# Fitting a helical minibinder to a PEGA domain

An aspartate sits at the very end of the target sequence, just past a valine and a proline, placing a negative charge beside a small nonpolar patch. The target is a PEGA domain-containing protein from Myxococcota, and here it was paired with a ranked series of variants of a 91-residue minibinder. All structures and binding effects below were computed, not observed in an experiment.

Target sequence: MASAKRTRATAALLMLGLSACVARAPATVSLRVKGNVPDASVTIDDQYIGALAYVAAHGVALPPGAHRITVEKAGYFAWDRLVEARSGAPPIHLEVQLTPVPD

Starting binder: GKSPELRAAYRQGIPELWETSKKLQREGLKEFRYYYAIGDEEKIEEVLKAEEKLQEKVQVLFRKLYEAWRKAKSKEEIEESIEKLKEELVQ

Predicted complex (target, then binder):
């Protein structure tokens, strides 16, 4: 789905006569997360991103396609969500309320 | 939740339900990737909705396990509940 985007190289690169294009990352979608457990671990597509507080403060740029967001903390039920990042879409907002495992 | 034996049985059921859910999520991700690759937007939406329902369902089942633990008088009752909940999740 990362089709149709065209990027033109700047004139400065034409001075060298060989570099004409920019291989751009596909248009990304902003992921914005917040939740009740700031030190929970956030994983996207099996890659650790950071603590929930860190991710909430900085956001995440998602390339187009399917992404699995997992939020985990010892003593809580695990939380996850499959989302689609659509090129050109507004930011994805997730509210992550982790529930403690009852004793 | 009163006896250590019952609490241990309840706590063992949590990862069993979660592992069952993770297996289903992996299958859903495979379906998503296939339909995304061929551009079938209707099927993509169906898979996303099914995954959303699966997440909601597993949370309901965690609560049912907690309630089963609170009512249970034996370890066997909790173990039976775990197996029923796993079957419910798959359906």
């Amino acid at each position: 789905m990362a089709s149709a985007k065209r990027t033109r190289a700047t004139a400065a690169l034409l001075m060298l006569g060989l570099s004409a294009c920019v291989a751009r990352a596909p248009a990304t979608v902003s992921l914005r997360v917040k939740g009740n457990v700031p030190d929970a671990s956030v994983t996207i597509d099996d890659q650790y991103i950071g603590a929930l507080a860190y991710v909430a403060a900085h956001g995440v740029a998602l390339p187009p396609g399917a992404h699995r967001i997992t939020v985990e903390k010892a003593g809580y039920f695990a939380w996850d969500r499959l989302v689609e990042a659509r090129s050109g879409a507004p930011p994805i907002h997730l509210e992550v309320q982790l529930t403690p495992v009852p004793d | 939740g009163k006896s250590p034996e019952l609490r241990a049985a309840y706590r063992q059921g949590i990862p069993e339900l979660w592992e069952t859910s993770k297996k289903l999520q992996r299958e859903g991700l495979k379906e998503f990737r296939y339909y995304y690759a061929i551009g079938d937007e209707e099927k993509i939406e169906e898979v996303l909705k099914a995954e959303e329902k699966l997440q909601e369902k597993v949370q309901v089942l965690f609560r049912k396990l907690y309630e089963a633990w609170r009512k249970a008088k034996s370890k066997e009752e909790i173990e039976e509940s775990i197996e029923k909940l796993k079957e419910e999740l798959v359906q």

In the starting model, the binder's first two helices ran from the target's tail, V101 to D103, past its F77 and along its W79 to E84 strand, reaching its G65 and A66. Each design made one swap in the best design so far, and only improvements were carried forward.

## Around the target's tail

The first design was Y66->F, in the binder's second helix, where tyrosine rested against the target's P102. The predicted call was no real difference. Phenylalanine kept that contact, although the binder's W69 lost touch with the target's D103. The hydroxyl seemed dispensable for packing a ring against proline.

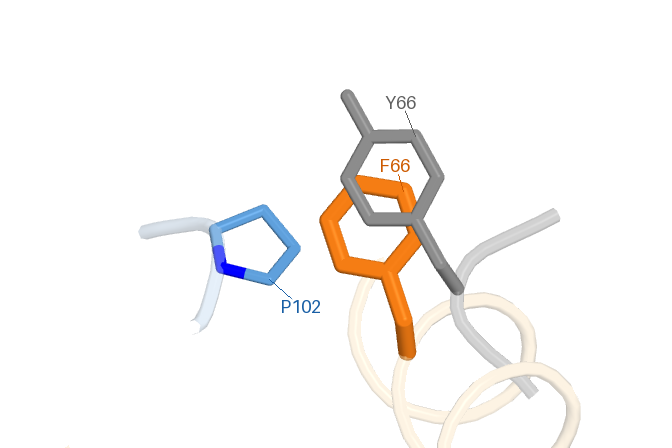
Y66->F beside the target's P102, with the old side chain in gray, the new one in orange and the target's residue in blue. Dashes in these pictures mark polar contacts in a single prediction; the description keeps to bonds found in a majority of the models.

Y10->L replaced a first-helix tyrosine that also lay against the target's P102. Here, predicted binding held. Leucine met the target's V101 instead. Elsewhere, binder Q55 gained packing against target D80, while binder R7 lost its salt bridge to target D103 and binder L48 left target L82. The gains and losses may have balanced.

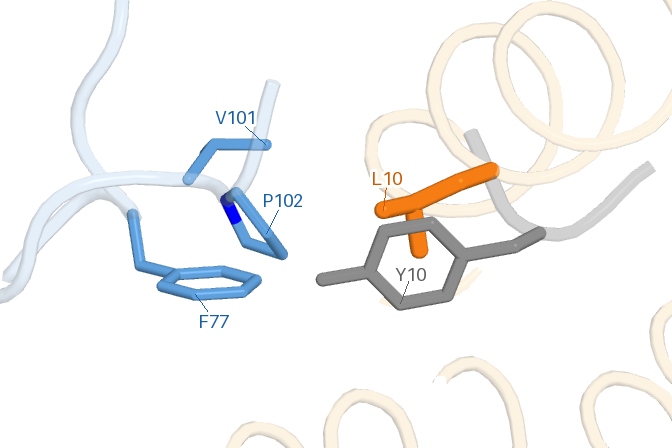
Y10->L with the target's F77, V101 and P102.

## Along the first helix

K22->R changed a binder lysine that had no consistent partner on the target. For modelled binding, the swap was inconsequential. The arginine sat near the target's R68, another positive charge and so an unlikely source of attraction. Binder Y10 also left target P102, and binder Q55 lost its hydrogen bond to the backbone of target D80.

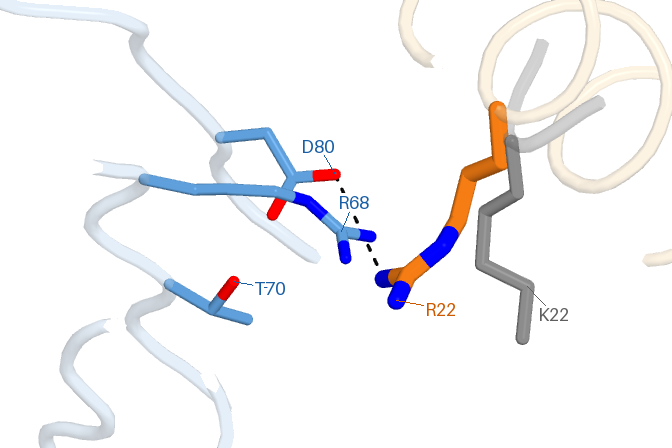
K22->R with the target's R68, T70 and D80.

R11->K altered an arginine that formed a salt bridge with the target's D103. Were the binder to adopt it, the expected result would be essentially unchanged binding. Lysine kept the bridge and lay against the target's V101 and D103, while binder Y10 lost contact with target P102. Either positive side chain apparently served.

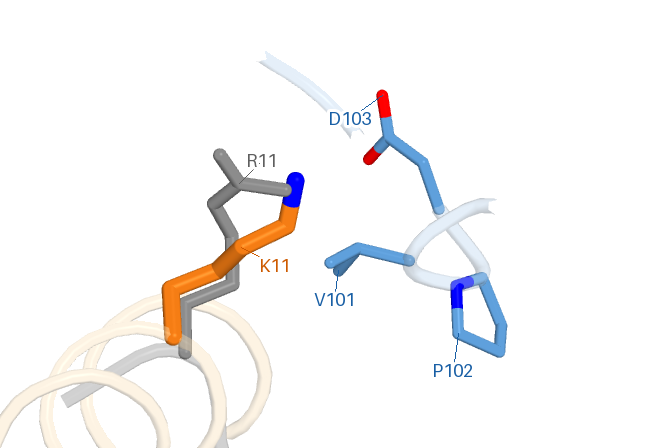
R11->K with the target's V101, P102 and D103.

L29->F enlarged a leucine that only grazed the target's A66 and L82. In the predictions, this variant looked neither better nor worse than the best design so far. The ring reached the target's D45, A66 and H67, and new contacts elsewhere included a salt bridge from binder R26 to target D46. The contacts did not explain why this broader footprint brought no gain.

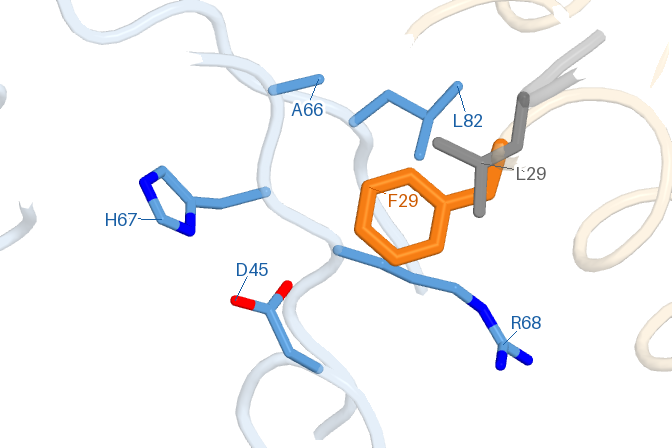
L29->F with the target's D45, A66, H67, R68 and L82.

F32->V shrank a side chain that lay across the target's G65, A66 and E84. The swap was predicted to make the binder stickier toward the target, and it was carried forward. Valine touched only A66, but its neighbors engaged: binder Q25 met target L82, binder L29 settled against target A66, and binder R33 hydrogen-bonded to that alanine's backbone. The bulky ring may have held this stretch of helix away from the surface. In exchange, binder Y10 lost its packing and binder Q55 its backbone hydrogen bond.

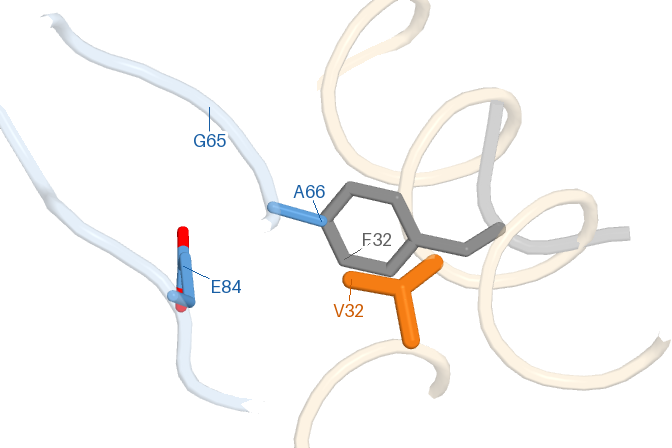
F32->V with the target's G65, A66 and E84.

## The target's F77 patch and its charged residues

R63->M replaced a second-helix arginine that made no lasting contact with the target. The computed call was far better binding, and M63 joined V32 in the best design so far. Methionine packed against the target's P102, and binder Q59 gained a hydrogen bond to the backbone of target A78. A flexible, nonpolar side chain probably suited the proline's hydrocarbon ring better than a charged group that prefers water.

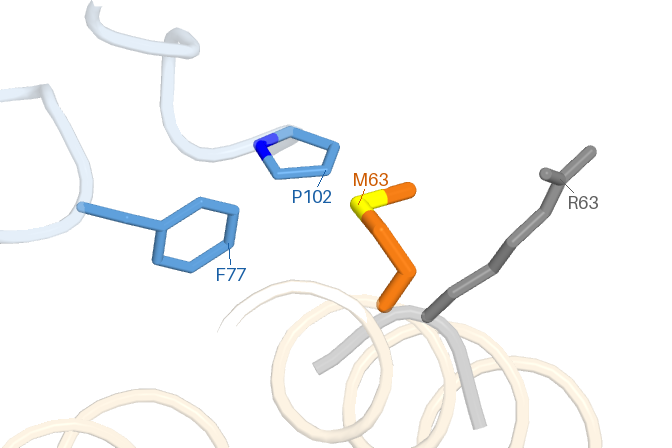
R63->M with the target's F77 and P102.

R11->K was tried on this new background, where the arginine still paired with the target's D103. Predicted binding stayed about level. This time lysine only brushed the target's V101 and D103, and a salt bridge between binder E52 and target R81 also disappeared. Neither bridge seemed essential, perhaps because water competes well for exposed charges.

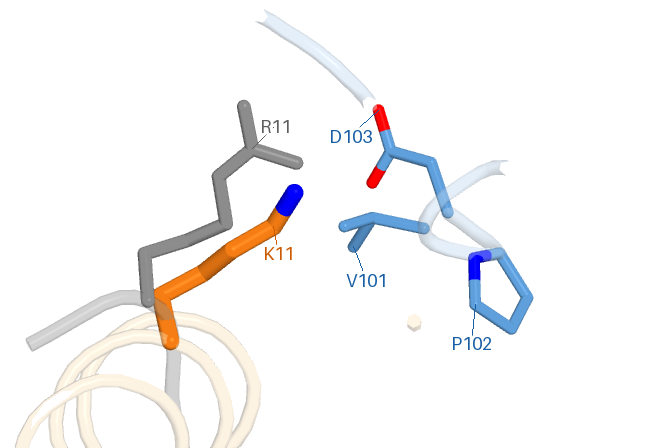
R11->K beside the target's V101, P102 and D103.

R33->K changed an arginine that formed both a salt bridge with the target's D45 and a hydrogen bond to the backbone of its A66. For predicted binding, the swap mattered little. Lysine made neither interaction and scarcely reached A66, and binder E52 lost its bridge to target R81. The contacts alone did not explain this tolerance.

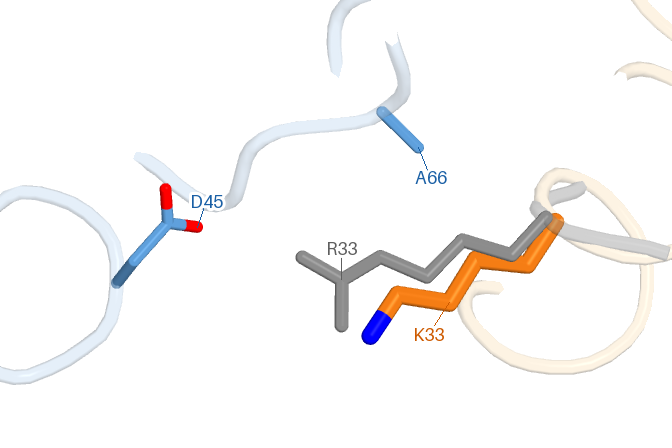
R33->K with the target's D45 and A66.

Q59->Y put an aromatic ring in place of the glutamine that hydrogen-bonded to the backbone of the target's A78. Were the binder to take it on, the predicted result would be a large loss of binding. Tyrosine kept a bond to A78 and added packing against the target's F77. Farther away, however, binder Q25 lost its hydrogen bond to target D80, and binder E52 lost both packing and charge pairing with target R81. The ring may have wedged the helices away from the strand.

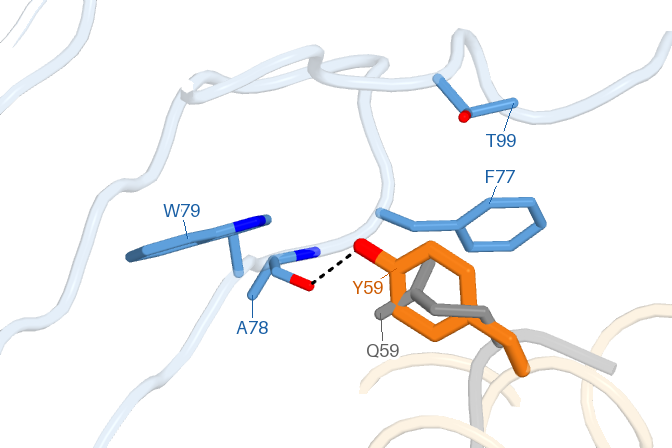
Q59->Y with the target's F77, A78, W79 and T99.

K22->R was tested with the lysine now resting against the target's R68. The modelled variant looked like neither a stronger nor a weaker binder than the best design so far. Arginine again brought like charges together, and binder Q25 lost its hydrogen bond to target D80. Trading one positive residue for another presumably changed the electrostatics little.

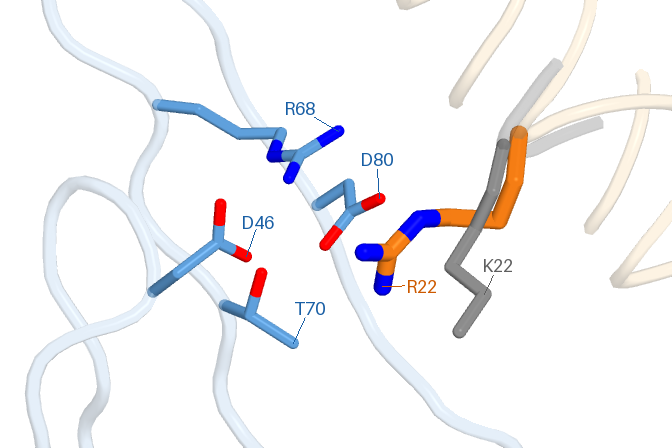
K22->R with the target's D46, R68, T70 and D80.

## Behind the interface, in the third helix

I82->F changed a binder isoleucine with no steady contact to the target. The swap rendered the binder far less sticky in the predictions. Phenylalanine made no such contact either, so the interface offered no direct explanation. One possibility is that the larger ring disturbed the packing that holds the binding helices in position.

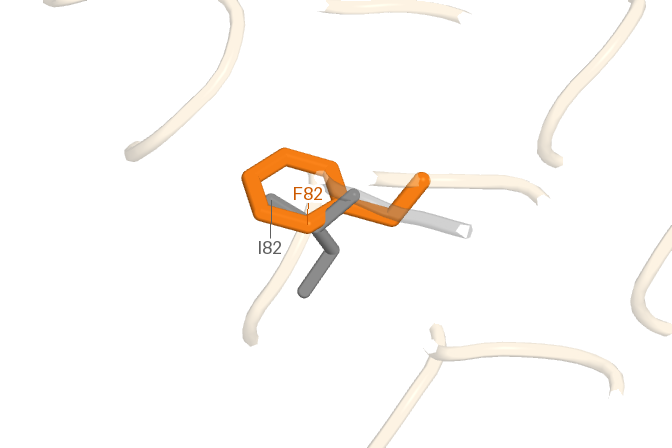
I82->F in the binder, with no target residue close enough to be drawn.

## The target's central strand and flanking loops

E51->S shortened a second-helix glutamate that leaned on the target's L82. The predicted call was better binding, and S51 was kept alongside V32 and M63. Serine still touched L82 and also hydrogen-bonded to its backbone. Binder R26 gained a salt bridge to target D46 and binder L29 met target H67, while binder Q25 drew away from target R68 and L82. A small hydroxyl likely fitted the strand's backbone better than a long, charged side chain beside a leucine.

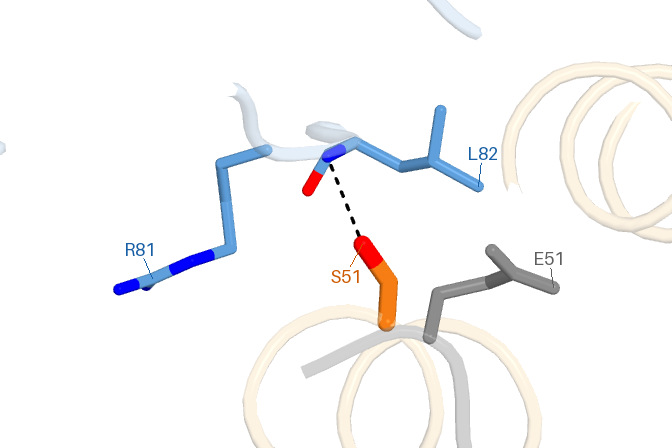
E51->S with the target's R81 and L82.

R33->K was then applied to the S51 design, whose arginine still engaged the target's D45 and the backbone of its A66. Computed binding held steady. Lysine again gave up both interactions and merely skimmed A66, suggesting that they contributed little on balance.

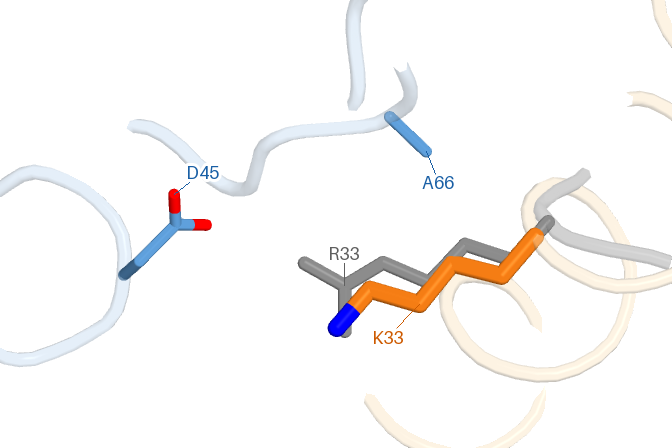
R33->K beside the target's D45 and A66.

R11->K revisited the arginine paired with the target's D103. For expected binding, the swap was of little consequence. Lysine retained the salt bridge here, consistent with a position that had no particular need for arginine.

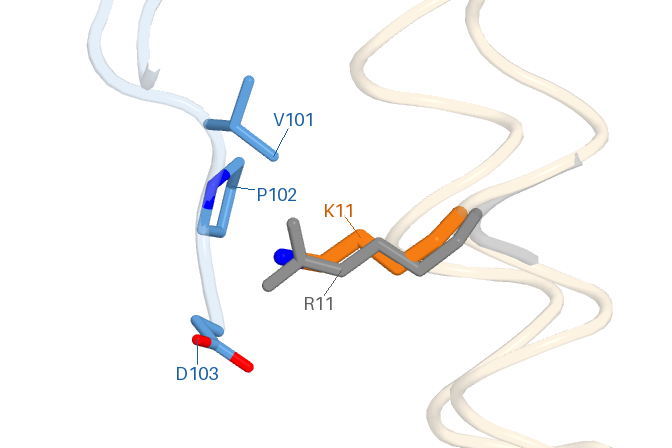
R11->K near the target's V101, P102 and D103.

L48->Y enlarged a leucine lying against the target's L82 and V83. Were the binder to carry it, predicted binding would be about the same. Tyrosine kept those partners and reached the target's A66 and E84, and binder Y36 gained a hydrogen bond to that glutamate. Among other shifts, binder V32 left target A66 and binder L29 left target H67. The ring may simply have redistributed the packing.

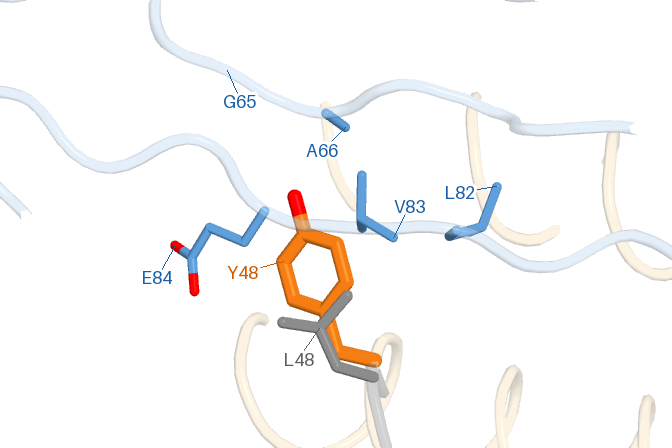
L48->Y with the target's G65, A66, L82, V83 and E84.

G28->H added a side chain to a first-helix position that hardly reached the target's L82. The variant's modelled binding looked on a par with the best design so far. Histidine also made only glancing contact, and binder S51 lost its hydrogen bond to the target's backbone. That hinted that this bond was not the whole reason for serine's advantage.

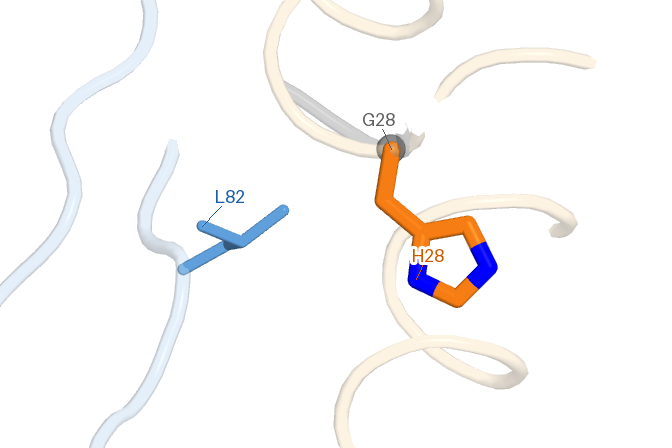
G28->H with the target's L82.

R7->K changed the binder's other arginine paired with the target's D103. It left the binder no more or less sticky in the predictions. Lysine preserved the salt bridge, so a positive charge in either form appeared sufficient.

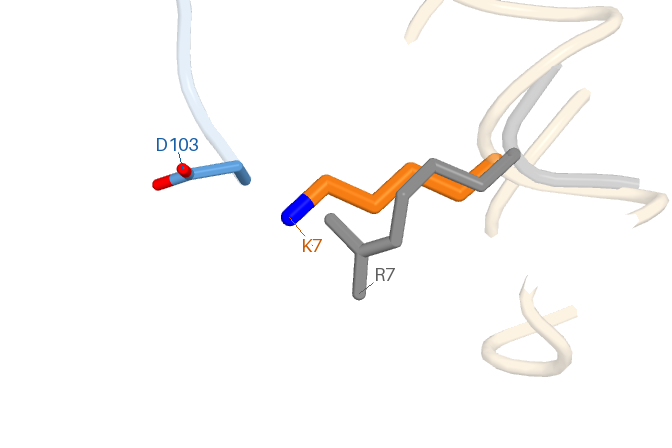
R7->K with the target's D103.

E52->L replaced a glutamate that, in this background, packed against the target's R81. The computed call was no appreciable difference. Leucine packed there too, suggesting that the negative charge was not required.

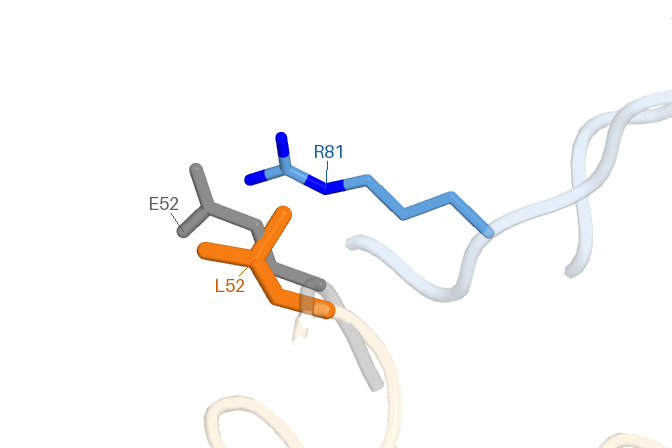
E52->L with the target's R81.

## The whole interface

The best design overall combined F32->V/E51->S/R63->M. It was predicted to bind far better than the starting binder, and its interface was modelled with confidence.

Its sequence: GKSPELRAAYRQGIPELWETSKKLQREGLKEVRYYYAIGDEEKIEEVLKASEKLQEKVQVLFMKLYEAWRKAKSKEEIEESIEKLKEELVQ

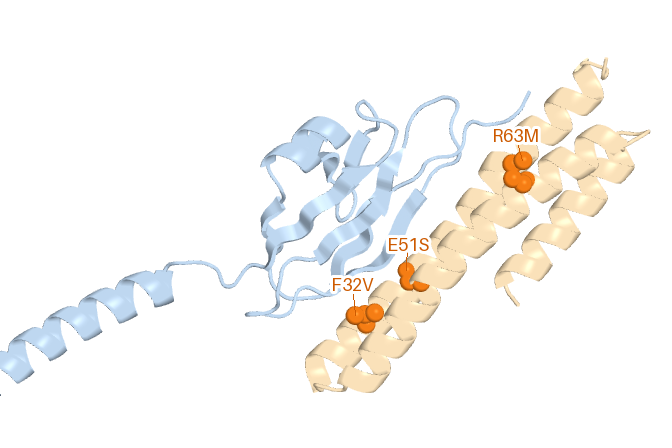
The whole complex, with the target in pale blue, the binder in pale orange and the side chains that differ from the start as orange spheres.

At the target's tail, the predictions favored nonpolar packing. The largest gain came from methionine at binder position 63, which in the best design touched both F77 and P102 of the target. The binder's I14, F62 and Y66 surrounded the same patch, and phenylalanine served equally well at 66. Binder positions 7 and 11 faced the target's D103, and each accepted arginine or lysine.

Along the strands, the predictions favored compact side chains in two places: a small hydrophobic one at binder position 32, against target A66, and a small hydrogen-bonding one at 51, against target L82. Glutamine suited binder position 59, beside the backbone of target A78. The binder's W18 spanned the target's A78 to D80, although no swap tested its importance.

The swaps to avoid, by these predictions, were tyrosine at binder position 59 and phenylalanine at binder position 82, away from the interface. Aromatic rings at 29 and 48 were tolerated, but touched more of the target without improving predicted binding. The favored side chains were those that matched the local chemistry and seemed to leave room for their neighbors to reach the target.